User: The target is bacterial Immunity protein 74.
Target sequence: MKITGTSSYILIEVDNKVVKVQGELLVNGFAAYTDTMKNWEPPHEKEVIDSAMKQKIIQEALDYTKDFQFKIEFV
Starting minibinder: SFNPALVKLILKVRDKNGLLSRIYVSYDKKLKLYYVRIVDIKKNDEPLGEGYITEKEFIELLLSVEVLEFELEKN

Computed backbone of the complex, before any changes:
């Protein structure tokens, strides 16, 4: 898993697919808006991220950052 | 000393004067301190400074710049 971002979104890479998640940069992390997790980025943009996959991505991202003070919050 | 394998966060930032820099951040859990290394992007990553800072100082650093991009690294 790889996580990159800007002040307004993050890119989460899972199994060679990327989801763009809108949000807000915080002082010590990022607040990610889970209702923006709808489709994978190109070339997989026709694939929908269902509720089960969304929760899997969230849990993996939380585990990925669990020991670092720069936290991703999924809201 | 800087160790790229321990880097947890990479920031691309712009300060109030328009200086573009990259900040490499790692966290020492025992000391509860952030190790930061700052380079000047336009001068071929010329070192601008490095050292241990507190969480308060890290937050103040983040408040003093515009974060353009970030990347979270896997341990």
């Amino acid at each position: 898993m790889k996580i990159t971002g800007t002040s307004s979104y993050i890119l989460i890479e899972v199994d060679n697919k990327v989801v763009k998640v809108q949000g807000e940069l915080l002082v010590n992390g990022f607040a990610a808006y889970t209702d923006t997790m709808k489709n994978w980025e190109p070339p997989h943009e026709k694939e929908v991220i269902d509720s089960a996959m969304k929760q899997k991505i969230i849990q993996e991202a939380l585990d990925y950052t669990k020991d670092f003070q720069f936290k991703i919050e999924f809201v | 000393s800087f160790n790229p394998a321990l880097v947890k966060l990479i920031l691309k930032v712009r300060d109030k004067n328009g200086l573009l820099s990259r900040i490499y951040v790692s966290y020492d859990k025992k000391l509860k301190l952030y190790y930061v290394r700052i380079v000047d992007i336009k001068k071929n990553d010329e070192p601008l400074g490095e050292g241990y800072i507190t969480e308060k100082e890290f937050i103040e650093l983040l408040l003093s710049v515009e974060v353009l991009e970030f990347e979270l690294e896997k341990n």

Advisor: Every structure and binding effect discussed here is computed rather than measured.

User: Binder E69, on strand 5, only grazes target G5 and T6. Does E69Q sacrifice binding strength?

Advisor: No, predicted strength is preserved. Q69 stays just as peripheral, suggesting that the negative charge contributes little. The starting design remains the reference.

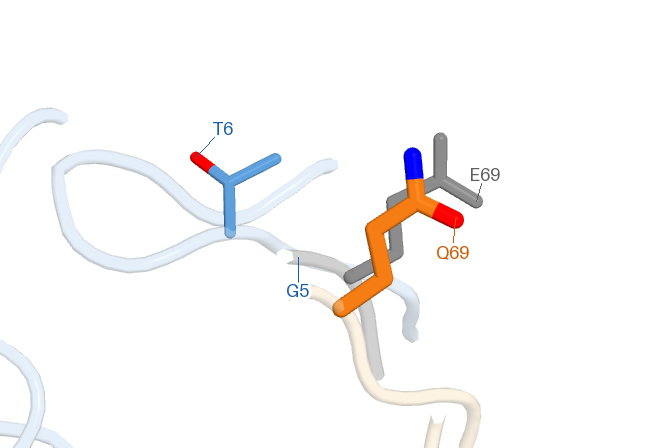
E69Q near target G5 and T6, with the old side chain gray, the new one orange and target residues blue. These views use one predicted model apiece and draw its polar contacts as dashes; the text goes by what most predictions agree on, which may be fewer bonds.

User: Binder V25, on strand 2, brushes target F68. Would the V25M variant be preferred over the reference?

Advisor: No; neither is predicted to bind better, so the reference stays. Methionine is longer but finds no consistent contact with the target.

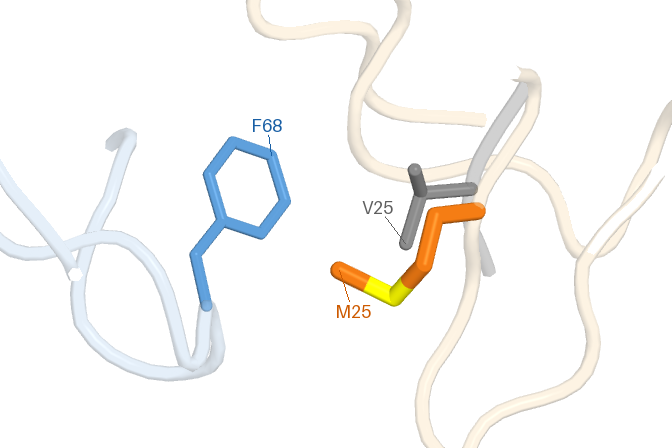
V25M near target F68.

User: Binder F70, on strand 5, shares a backbone hydrogen bond with target G5 and rests against target G5, I10, L25, F30 and F70. Which better describes the F70W variant, a stronger or weaker binder?

Advisor: Neither; it is modelled to bind equivalently and is not kept. Tryptophan retains those contacts, reaches target I3 and T6, and hydrogen-bonds to the T6 backbone, while binder L72 loses target I72. This hydrophobic patch seems to accept a larger ring without rewarding it.

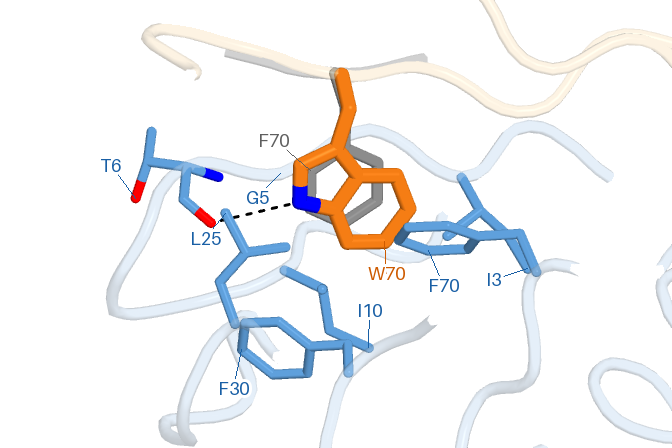
F70W among target I3, G5, T6, I10, L25, F30 and F70.

User: Binder E55, on helix 1, skims target Q69. What is the expected outcome of E55Q?

Advisor: Probably unchanged binding, so E55 stays. The neutral amide has no lasting target contact, and there was apparently little to lose.

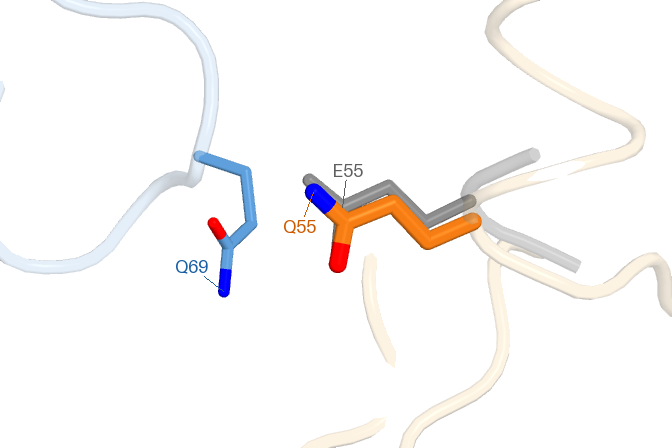
E55Q near target Q69.

User: Binder Y27, on strand 2, lies against target F68, and binder F70 covers the hydrophobic patch. Is the Y27F/F70W variant a weaker or stronger partner?

Advisor: Apparently neither, by prediction, and the reference stands. Binder F27 meets target Q69, while W70 adds target I3, T4 and T6. Elsewhere, binder L9 and L72 lose target F68 and I3 respectively, and binder K29 loses its salt bridge to target D67. Gains and losses may cancel.

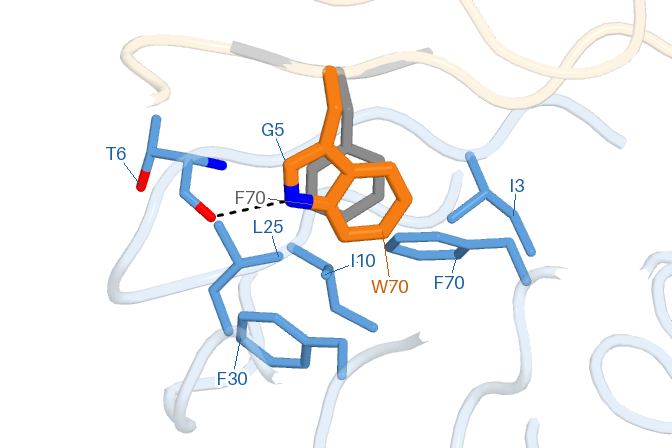
The F70W mutation of Y27F/F70W, with target residues including I10, L25, F30 and F70.

User: Can I order F70T, which removes the binder's ring from target I10, L25 and F30, without worrying about losing binding?

Advisor: No, predicted binding drops, so phenylalanine stays. The variant cannot be placed reliably on the target. Small, polar threonine probably leaves too much of the hydrophobic patch uncovered.

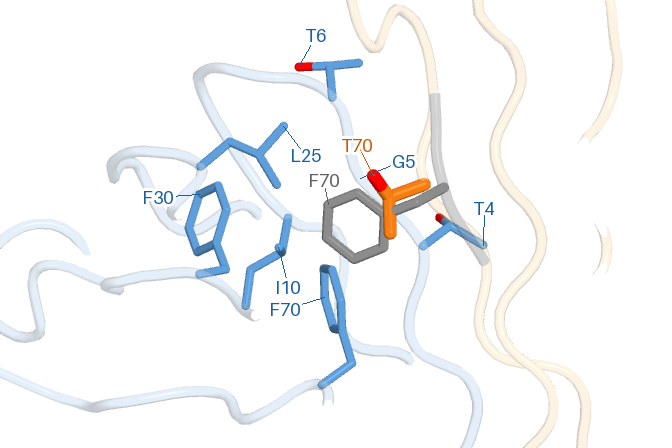
F70T laid onto the reference's pose, with target residues including G5, I10, L25, F30 and F70.

User: Binder F58, on helix 1, has no consistent target contact. Does F58Y sacrifice binding strength?

Advisor: No, predicted strength improves greatly, and this variant becomes the reference. Y58 only brushes target N28, but binder L62 now meets target V27, and binder K74 gains a hydrogen bond to the target Y64 backbone. Binder L9 and E71 lose packing against target F68 and K2 respectively, and the salt bridge to target D67 goes. The hydroxyl may help settle the helix beside the target loop, though the contacts don't explain so large a gain.

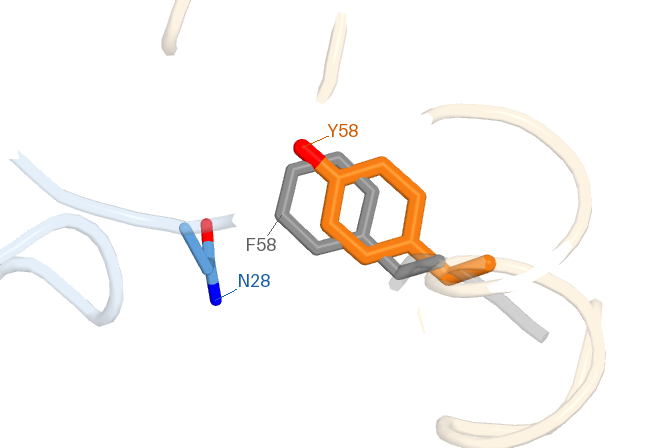
F58Y near target N28.

User: Binder I59, also on helix 1, leans on target V27. Would the I59K variant be preferred over the reference?

Advisor: No, the reference is predicted to bind better. Lysine still meets V27, so the contacts give no clear cause. A positive charge may be unwelcome beside this loop.

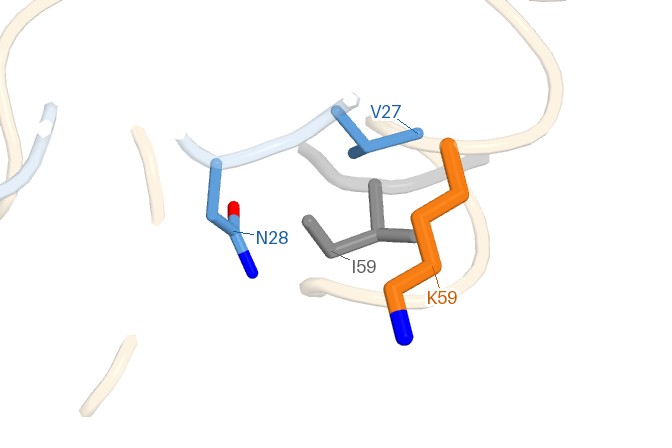
I59K beside target V27 and N28.

User: In the reference, binder Y27 rests on target Q69. Which better describes the Y27M variant, a stronger or weaker binder?

Advisor: A much weaker one, as modelled, so tyrosine stays. Methionine still touches Q69, and binder K74 even gains a backbone hydrogen bond to target Y64. A flat, rigid ring may provide support that a flexible chain cannot.

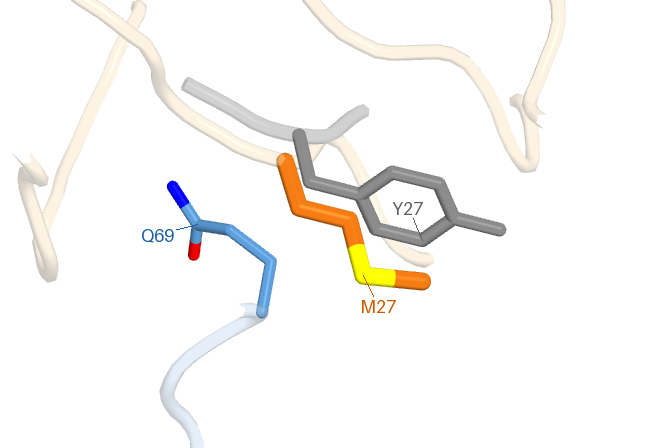
Y27M beside target Q69.

User: Binder E73, in the loop after strand 5, grazes target F68. What is the expected outcome of E73V?

Advisor: Probably improved binding, and the mutation joins F58Y in the reference. Valine also only grazes F68, so direct contacts don't account for the gain.

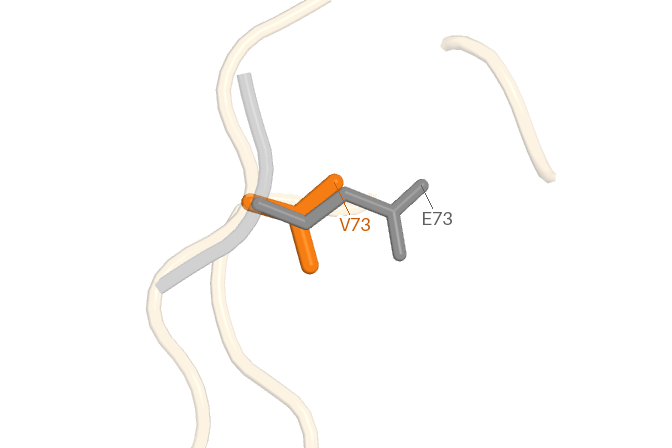
E73V, with no target residue close enough to draw.

User: Binder K8, on strand 1, lies against target F68, and binder I59 against target V27. Is the K8E/I59E variant a weaker or stronger partner?

Advisor: Stronger, the predictions suggest, and both mutations enter the reference. E8 contacts target F68 and Q69 and hydrogen-bonds to the backbones of target Q69 and F70, plausibly because a carboxylate can accept bonds from backbone amides, as lysine cannot. E59 keeps target V27, now joined by binder Y58. Binder K29 gains a hydrogen bond to the target D67 backbone, and binder E55 one to target N28. Neither mutation appears alone, so the credit cannot be divided.

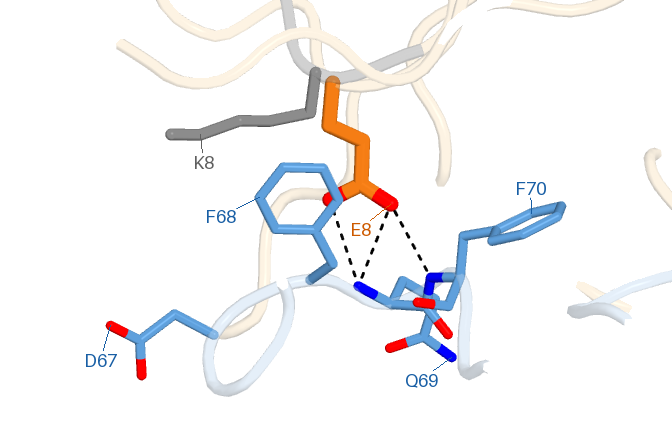
The K8E mutation of K8E/I59E, beside target D67, F68, Q69 and F70.

User: Binder Y27 still sits against target Q69. Can I order Y27N without worrying about losing binding?

Advisor: No, binding is expected to drop, and the reference holds. Binder N27 and Y34 both gain hydrogen bonds to Q69, but binder E8 stops packing there, and binder Y34 and E55 lose their bonds to target N28. As with methionine, the missing ring is a likely cause.

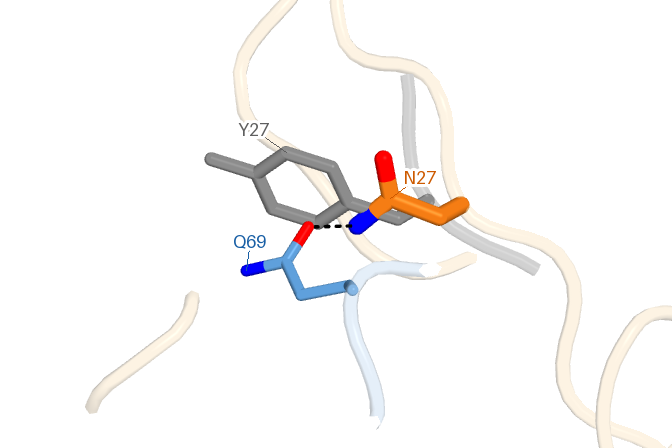
Y27N beside target Q69.

User: Binder F70 covers the patch around target I10 and F30. On the same strand, L72 pairs with the target I3 backbone and touches target I3, F68 and F70. Does F70Y/L72H sacrifice binding strength?

Advisor: Yes, predicted strength falls sharply, and neither mutation is kept. No dependable bound arrangement emerges. Both mutations bring polar groups to a hydrophobic surface, where burial is probably costly, but neither can be blamed individually.

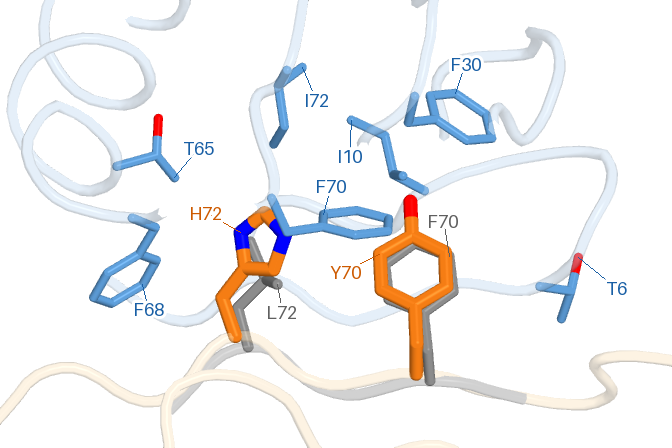
F70Y/L72H with target T6, I10, F30, T65, F68, F70 and I72.

User: Would F70Q, replacing the binder ring that spans target I10, L25, F30 and F70, be preferred over the reference?

Advisor: No, the reference is computed to bind far better. Glutamine keeps the backbone bond to target G5 and adds a bond to the target T6 backbone, but loses those hydrophobic partners. Binder E8 also loses its bond to target F70. Polar contacts seem a poor substitute for aromatic packing here.

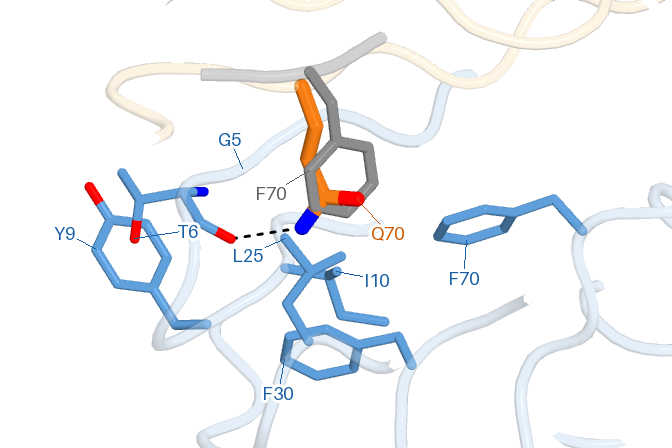
F70Q among target G5, T6, Y9, I10, L25, F30 and F70.

User: In the binder's loops, L6 has no regular target contact and V73 skims target F68. Which better describes the L6D/V73E variant, a stronger or weaker binder?

Advisor: Neither; predicted binding is equivalent, and the reference stays. D6 remains unengaged and E73 skims F68. Since this undoes the helpful E73V, either L6D compensates or valine matters less in this background; the contacts don't say which.

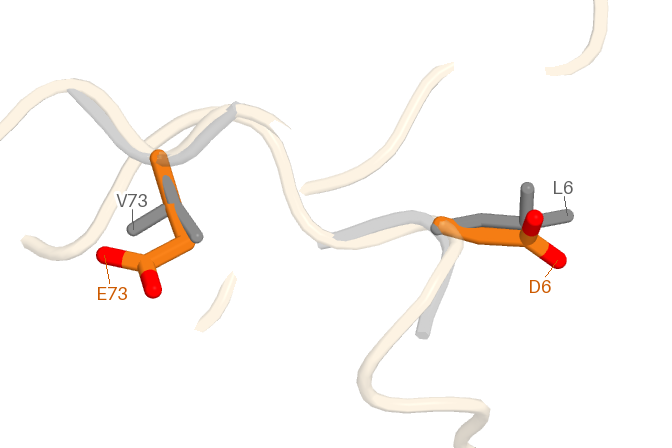
L6D/V73E, with no target residue close enough to draw.

User: Binder L72 bonds to the target I3 backbone and nestles against target I3, F68 and F70. What is the expected outcome of L72V?

Advisor: Probably diminished binding, so leucine stays. Valine keeps those contacts and adds target Y64, to which binder K74 gains a backbone hydrogen bond. Those changes don't explain the loss, but the shorter side chain may fill the space less snugly.

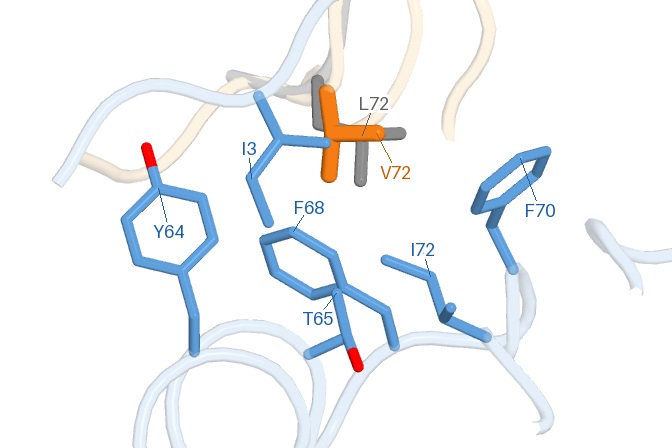
L72V among target I3, Y64, T65, F68, F70 and I72.

User: Which variant is best overall?

Advisor: K8E/F58Y/I59E/E73V, which is predicted to bind far better than the starting design, with a confidently modelled interface.
Its sequence: SFNPALVELILKVRDKNGLLSRIYVSYDKKLKLYYVRIVDIKKNDEPLGEGYITEKEYEELLLSVEVLEFELVKN

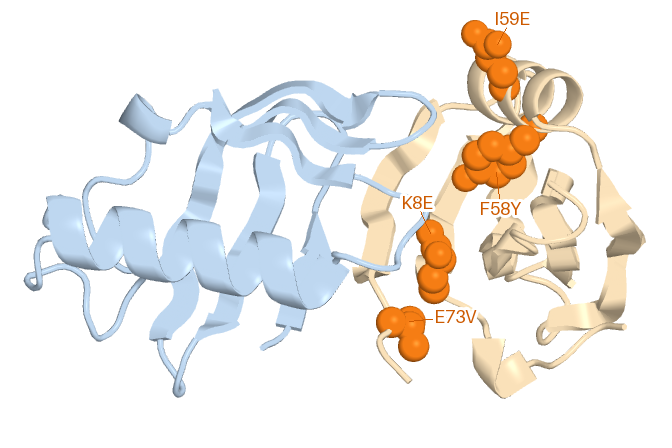
The final complex, with the target pale blue, the binder pale orange and side chains that differ from the start as orange spheres.

User: What does this target want from a binder?

Advisor: The predictions favor a binder strand that pairs with the backbone of target I3 and G5 and carries large hydrophobic side chains. Binder position 70 suits phenylalanine or tryptophan, over target I10, L25, F30 and F70, while position 72 prefers leucine to valine.

At the target loop from D67 to F70, they favor an aromatic ring at binder position 27, and glutamate at 8, judged only together with glutamate at 59. Beside target V27 and N28, they favor tyrosine at binder position 58, with binder Y34, E55, E59 and L62 completing the contact. Valine at binder position 73 helps in at least one background.

The mutations predicted to be worth avoiding put small or polar side chains on the hydrophobic patch, remove the ring at binder position 27, or place lysine at 59. An added hydrogen bond does not appear to repay lost aromatic packing.